Mutating a minibinder against an Asp23/Gls24 family protein

A phenylalanine on a loop, just past the end of a strand, is the landmark of this site. It belongs to the target, an Asp23/Gls24 family envelope stress response protein from unclassified Actinomycetota. All structures and binding outcomes here come from computation, not experiment.

Target sequence: MSDPRPDAAPAGGGGVTISDNVVAKVAFKAISGIEGIHALGGTSSRALAGLRGDKATPGISVDLHEGSVDIDITMSIVFGASVPAIAEACRKAVSQQVEATTGLPVRAVNVLVTDVVFPEDQAGSPS

Starting binder, 63 residues: SNPIKLVPRFKGKRLLINFEFTKDGVIGYVIDLDTGKKHPPFILSLNFTVADVFEKLEELANQ

The two are predicted to dock like this:
């Protein structure tokens, strides 16, 4: 007699059920190694997140649309960084990894740079 | 192509900068987020940096 009460077993959904959390983690990992990015998220991103647990994927917002994915990324970048190079690297890495993981097309990867790290700030003012 | 936007703080103002990529260069559009006013656009190279953007903003501020 099978035990029907273990809710720890699958929550329903048959084949592939992908949550916003999984997509956000994939996107976060995909962009973490891109040169020129100082940090993901920021003061504004933290305020918007409201400390709801978005700390694992700061600055990543996922919108699952009918059969597609929109991804918004908030970041700070270094003063000397090439803006187009970062935009393209983010779009390419995120689209490749999210589509490979979810099977869903990525419709948009929007990058919002909310802060810039200047050379004196980056040097850490060794007093 | 997918857009990238900058929302820098510049001289006490919050600005939104959108970019339009063309085959010959990139057009930067600046909006003052406090007032909604649009500033004159500026032209950047296809491989522009953040430093290039701030140089353009300084030029606008000094006019």
């Amino acid at each position: 007699m099978s035990d029907p009460r273990p809710d720890a077993a699958p929550a329903g959904g048959g084949g592939v059920t992908i949550s916003d959390n999984v997509v956000a983690k994939v996107a976060f990992k995909a962009i973490s190694g891109i040169e020129g990015i100082h940090a993901l998220g920021g003061t504004s991103s933290r305020a918007l997140a409201g400390l709801r647990g978005d700390k694992a994927t700061p600055g990543i917002s996922v919108d699952l649309h009918e059969g597609s994915v929109d991804i918004d990324i908030t970041m700070s970048i270094v003063f000397g960084a090439s803006v187009p190079a970062i935009a393209e690297a983010c779009r390419k890495a995120v689209s490749q990894q999210v589509e490979a993981t979810t099977g869903l097309p990525v419709r948009a990867v929007n990058v919002l740079v909310t802060d810039v790290v200047f050379p004196e700030d980056q040097a850490g003012s060794p007093s | 192509s997918n857009p990238i936007k900058l929302v820098p703080r510049f001289k006490g103002k919050r600005l939104l900068i959108n970019f339009e990529f063309t085959k010959d260069g990139v057009i930067g559009y600046v909006i003052d987020l406090d007032t909604g006013k649009k500033h004159p656009p500026f032209i950047l190279s296809l491989n522009f940096t953040v430093a290039d953007v701030f140089e353009k903003l300084e030029e606008l501020a000094n006019q």

In the starting model, binder residues 3 to 7 run alongside a target strand and make backbone hydrogen bonds with its V111 and V113. Binder residues 48 to 54, a loop leading into a helix, meet the target from that phenylalanine, F79, through P84, and also reach V116 and F118. Every mutation is in the binder, and every residue numbered above 63 is the target's. Each variant is built on the current lead, the best design so far, and compared with it.

Variant 1. V7I/V50I enlarges two binder valines. Loop residue V7 rests against target L112, while V50, in the helix, touches I77, F79 and V116. Predicted binding with V7I/V50I worsens, and the starting design stays. I7 keeps the valine's contacts, and I50 adds target V83. The extra bulk may crowd the space around position 50, but neither mutation is tested alone.

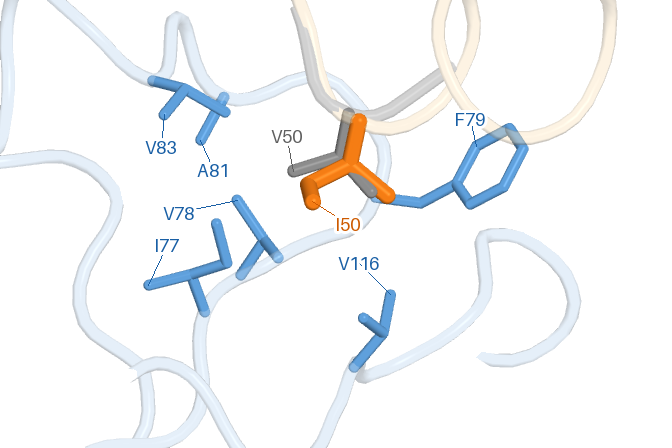
Binder mutation V50I, with the old side chain in gray, the new one in orange, and target residues including I77, F79, V83 and V116 in blue. Each close-up shows one of several predicted models, with close polar atoms joined by dashes; the text counts only contacts that most of the models share.

Variant 2. I4M/V7I changes strand residue I4, which lies against target V83, A87, V111 and V113, along with V7 beside L112. On the matter of I4M/V7I, modelled binding suffers, so the pair is dropped. M4 no longer reaches V113, and the contacts at position 7 are unchanged. Flexible methionine may suit a strand less well than branched isoleucine, though V7I could share the blame.

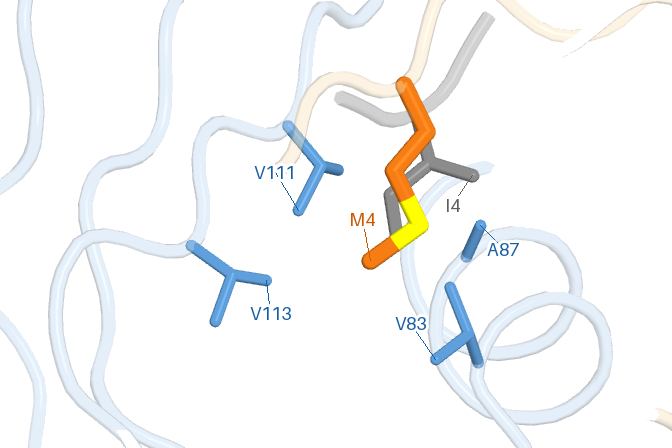
Binder mutation I4M with target V83, A87, V111 and V113.

Variant 3. K5E reverses the charge of a binder strand residue whose backbone hydrogen-bonds with target V111 and V113. Basically, K5E pushes computed binding downward, and lysine is kept. E5 makes the same backbone bonds, so the contacts do not explain the loss. A longer-range electrostatic effect is one possibility.

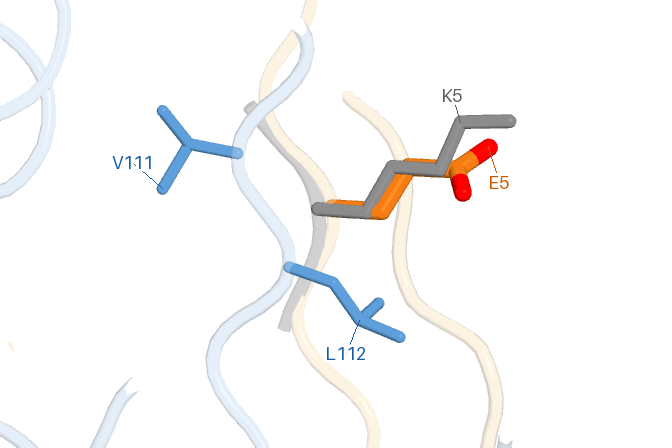
Binder mutation K5E beside target V111 and L112.

Variant 4. L46R/F54I puts a charge at loop residue L46, which only grazes target P84, and removes the ring of helix residue F54, which contacts F79, V116 and F118. L46R/F54I is predicted to render the binder far less potent at binding than the current lead, and is discarded. The variant cannot be placed reliably on the target. Lost aromatic packing, a charge near a nonpolar surface, or both could be responsible.

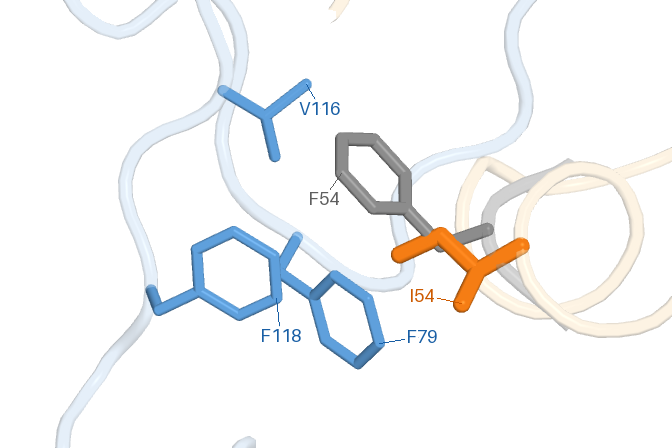
Binder mutation F54I with target F79, V116 and F118.

Variant 5. P3V/F48G alters strand residue P3, which leans on target N110, and loop residue F48, which covers V83 and P84 and hydrogen-bonds to S82 through its backbone. Annotation for P3V/F48G: predicted to be affinity-reducing, and not kept. Those contacts disappear, although the backbone bonds with V111 and V83 survive. Binder F19, F21 and V26 pick up target V83, A87 and P84 respectively, while binder F54 loses F118. Neighboring side chains seem to compensate in part for the missing ring.

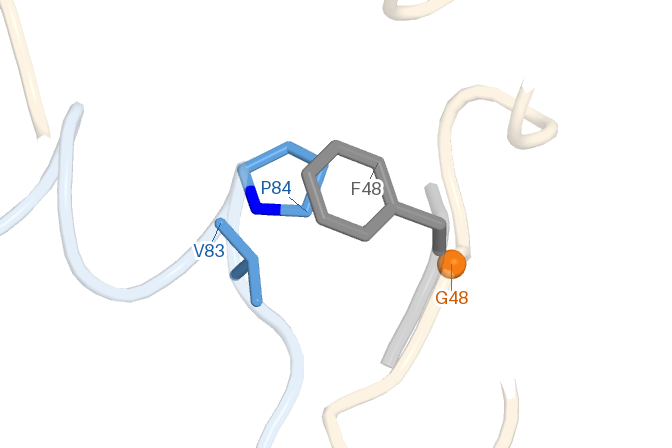
Binder mutation F48G with target V83 and P84.

Variant 6. N2S/F48V shortens loop residue N2, which touches target R91 and V109, and puts a valine in place of the ring over V83 and P84. Predicted binding with N2S/F48V worsens sharply, and the current lead stands. No dependable model of the complex emerges. Valine may be too short to replace the ring and too rigid to let the loop adjust as glycine might, but the share of N2S is unknown.

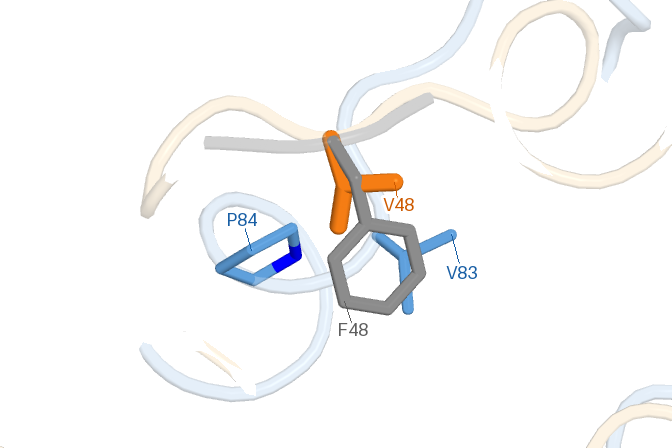
Binder mutation F48V with target V83 and P84.

Variant 7. F21M/A51Y changes F21, which meets target P84 from the binder's second strand, and helix residue A51, which sits against F79 and bonds with its backbone. On the matter of F21M/A51Y, computed binding suffers badly, and both are dropped. The binder's placement is too uncertain to read contacts from. Tyrosine may not fit so close to F79, and methionine may cover P84 less well.

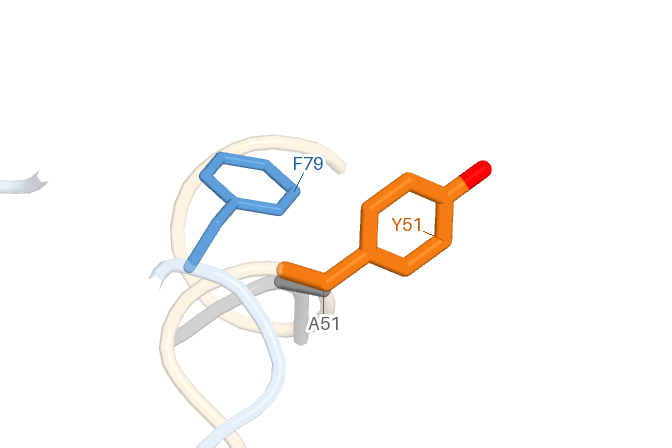
Binder mutation A51Y beside target F79.

Variant 8. P3H/F48Y replaces the proline next to target N110 and adds a hydroxyl to the ring on V83 and P84. Basically, P3H/F48Y pushes predicted binding steeply downward, leaving the current lead in place. H3 gains a hydrogen bond from its backbone to N110. Y48 still touches V83 and P84 but loses the bond to S82, and binder I4 comes away from V111 and V113. This pair alone cannot show which mutation does the harm.

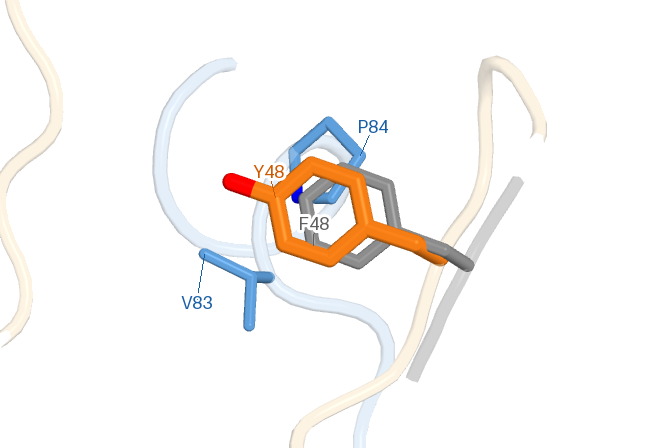
Binder mutation F48Y, from P3H/F48Y, with target V83 and P84.

Variant 9. F48Y now comes alone, at the residue that contacts target S82, V83 and P84. F48Y is expected to render the binder much less potent at binding than the current lead, and is rejected. The model finds no convincing bound arrangement. The hydroxyl probably lacks either room or a polar partner in this nonpolar spot, which could also account for variant 8.

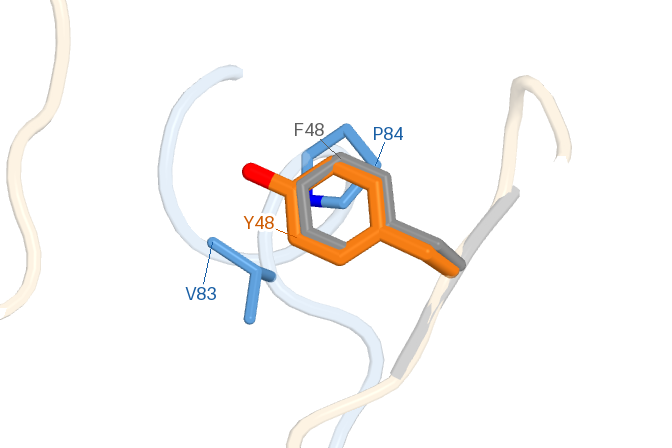
Binder mutation F48Y with target V83 and P84.

Variant 10. P3R replaces the strand proline that touches target N110 and pairs with the V111 backbone. Annotation for P3R: predicted to be affinity-enhancing, so it becomes the current lead. R3 keeps those contacts and adds a backbone hydrogen bond to N110, even as binder I4 loses its packing against V83, V111 and V113. Proline has no backbone NH to donate, and supplying one plausibly helps. H3 makes this bond too and V3 does not, but changes at F48 obscure the effects of both.

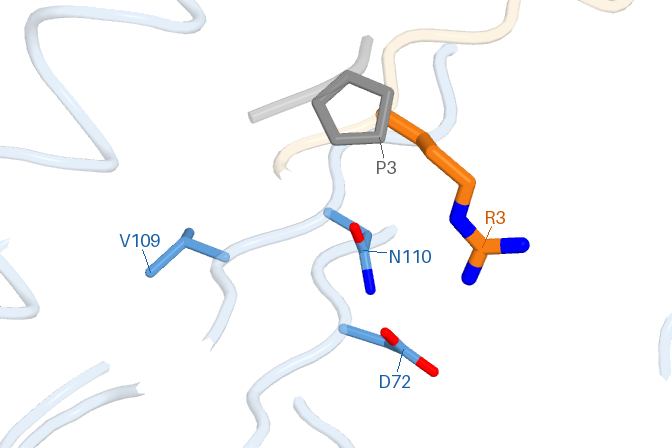
Binder mutation P3R with target D72, V109 and N110.

Variant 11. V50A trims the helix residue nestled among target I77, F79 and V116. Modelled binding with V50A holds about level, and the current lead keeps its valine. A50 gives up I77 but retains F79, V116 and the backbone bond with A81, while binder F54 gains contact with V116. The loss and the gain may roughly cancel.

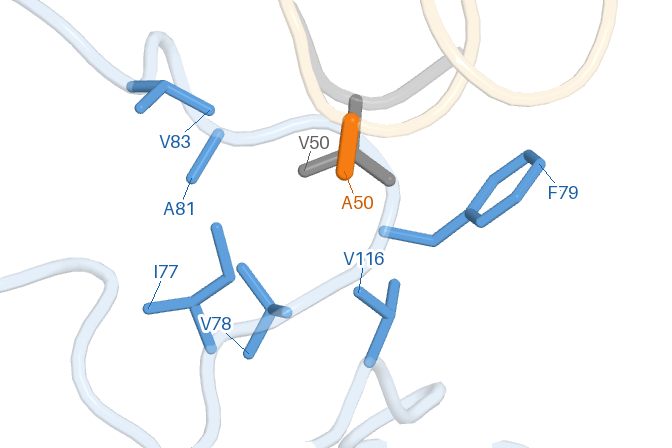
Binder mutation V50A among target I77, F79, A81, V83 and V116.

Variant 12. F48L exchanges the aromatic ring over target V83 and P84 for a branched aliphatic side chain. On the matter of F48L, predicted binding suffers heavily, and phenylalanine stays. There is no trustworthy complex to inspect. Since leucine is also nonpolar, the position appears to need the size and flat shape of the ring as well as its hydrophobicity.

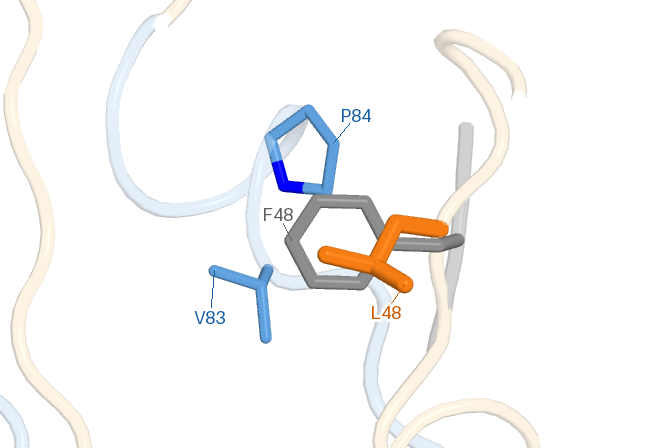
Binder mutation F48L with target V83 and P84.

Variant 13. V7F/V50F introduces rings at V7, which in the current lead just bonds with the target V113 backbone, and at V50, which touches I77, F79 and V116. Basically, V7F/V50F pushes computed binding far downward, and the pair is set aside. How this variant would sit on the target is unresolved. A ring probably overfills the space at position 50, although F7 may contribute.

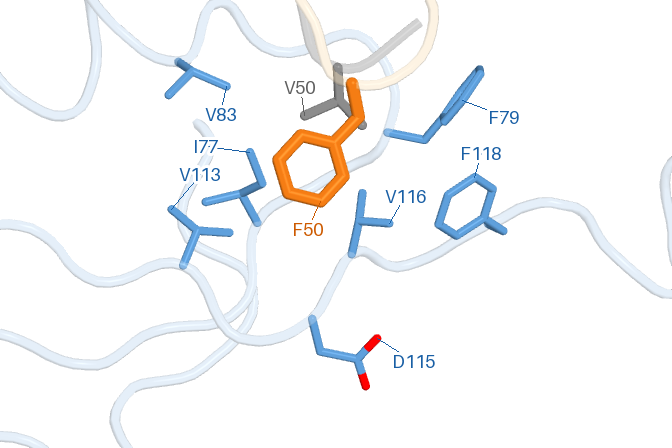
Binder mutation V50F with target residues including I77, F79, V83 and V116.

Variant 14. K5F/V50L changes the lysine whose backbone pairs with target V111 and V113, and lengthens the valine facing I77, F79 and V116. K5F/V50L is predicted to render the binder less potent at binding than the current lead, and is not adopted. F5 gains L112 and L50 gains V83, but the backbone bond from position 50 to A81 is lost, as are the contacts of binder F48 and T49 with S82. Leucine may wedge the binder away from the target loop, at a cost the added packing does not repay.

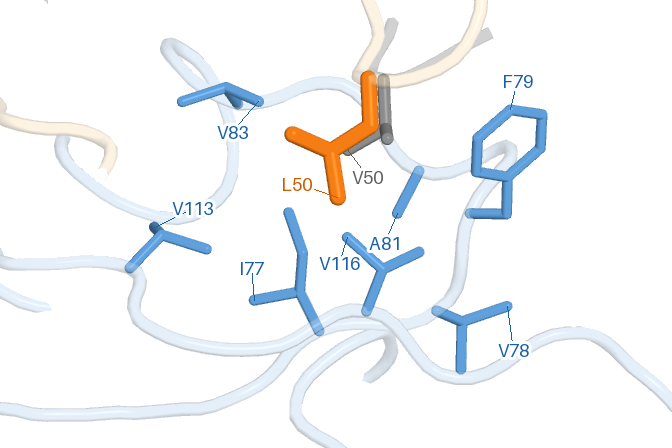
Binder mutation V50L with target residues including I77, F79, A81, V83 and V116.

Variant 15. R3K/V50A swaps one positive side chain for another beside target N110, and shrinks the valine against I77, F79 and V116. Annotation for R3K/V50A: computed to be affinity-enhancing, and both enter the current lead. K3 keeps the hydrogen bonds with N110 and V111 but no longer packs against N110. Again A50 releases I77 and binder F54 gains V116. V50A alone is about neutral, which points to lysine or to the combination, though the contacts offer no clear reason.

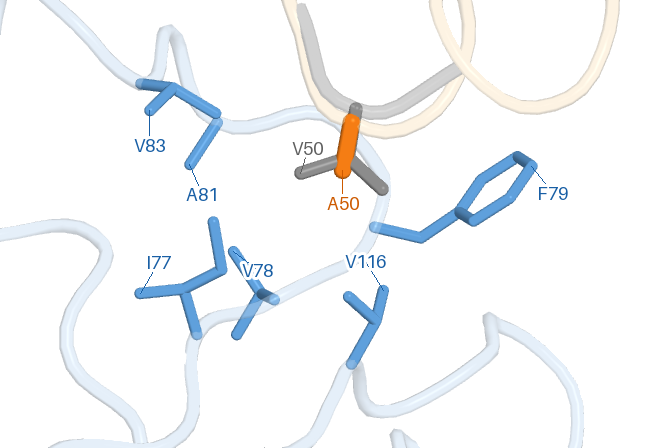
Binder mutation V50A, from R3K/V50A, among target I77, F79, A81, V83 and V116.

Variant 16. L6M/V7I alters strand residue L6, which rests on target V113, and its loop neighbor V7, which bonds with the V113 backbone. Predicted binding with L6M/V7I improves, and both are carried forward. M6 stays on V113, and I7 keeps the backbone bond while restoring the L112 contact seen in the starting design. That packing may help, but V7I also appears in variants 1 and 2, which fare worse, and L6M is not tested alone, so neither can take sole credit.

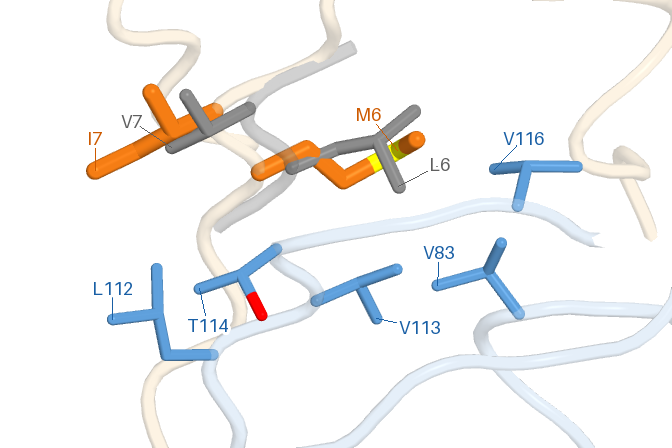
Binder mutations L6M/V7I with target V83, L112, V113, T114 and V116.

Variant 17. R9H/A51F replaces loop residue R9, which forms a salt bridge with target D115, and helix residue A51, which lies against F79. On the matter of R9H/A51F, modelled binding suffers, and the current lead is unchanged. H9 only brushes T114 and D115, and F51 touches F79 without the backbone bond. Binder F48 and T49 lose S82, and A50 loses I77, which it reaches in the current lead. Both the broken charge pair and crowding at the target loop are plausible causes.

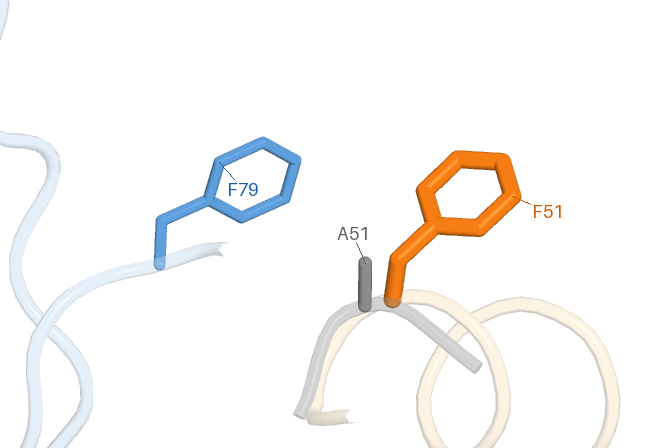
Binder mutation A51F beside target F79.

Variant 18. F54L removes the ring from a helix residue that now contacts target V116 and F118. Basically, F54L pushes predicted binding nowhere in particular, and the current lead keeps F54. L54 holds on to V116 and trades F118 for F79. One nonpolar contact seems to stand in for another, suggesting that this position need not be aromatic.

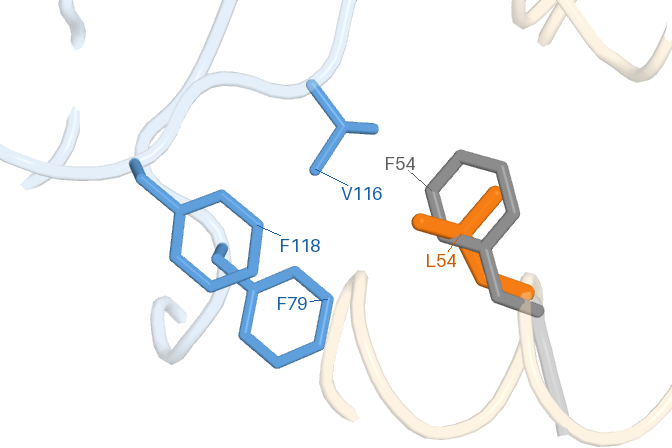
Binder mutation F54L with target F79, V116 and F118.

Variant 19. F48N/A50Y puts a small polar side chain in place of the ring on target V83 and P84, and a large ring in place of the alanine on I77, F79 and V116. F48N/A50Y is expected to render the binder far less potent at binding than the current lead, and is dropped. No reliable binding geometry is found. Lost nonpolar cover at 48 and crowding at 50 would both fit the earlier variants.

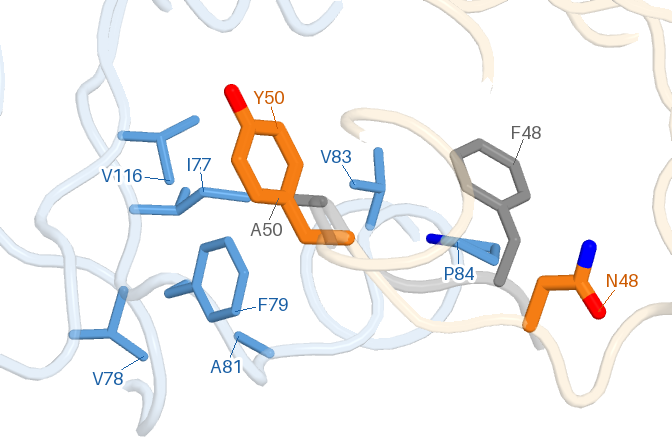
Binder mutations F48N/A50Y, laid onto the earlier design's pose, with target residues including I77, F79, V83, P84 and V116.

The best design overall is variant 16, which differs from the start by P3K/L6M/V7I/V50A. It is predicted to bind far better than the starting design, and its interface is modelled with confidence.

Final sequence: SNKIKMIPRFKGKRLLINFEFTKDGVIGYVIDLDTGKKHPPFILSLNFTAADVFEKLEELANQ

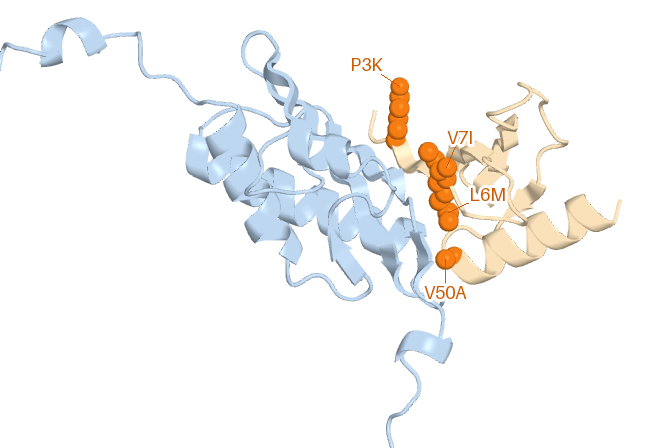
The whole final complex, with the target in pale blue, the binder in pale orange, and the side chains that differ from the start as orange spheres.

Against this target, the predictions favor a binder that pairs with the strand from N110 to V113 and fits closely around F79 to P84. Along the strand, they favor lysine or arginine over proline at binder position 3, with a backbone hydrogen bond to target N110. Nonpolar residues at 4, 6 and 7 meet target A87, V113 and L112, with M6 and I7 supported only as a pair. Lysine is preferred to glutamate at 5, and binder R9 supplies a salt bridge to target D115.

Around the target loop, the clearest preference is phenylalanine at binder position 48, over target V83 and P84, where even tyrosine or leucine brings a large predicted loss. Small residues, alanine or valine at 50 and alanine at 51, preserve the backbone bonds with target A81 and F79. Position 54 accepts phenylalanine or leucine. Every variant with a bulkier residue at 50 or 51 fares worse, though always alongside another mutation. The predictions thus argue against replacing F48, crowding the start of the binder helix, or gaining side-chain contact at the expense of backbone hydrogen bonds.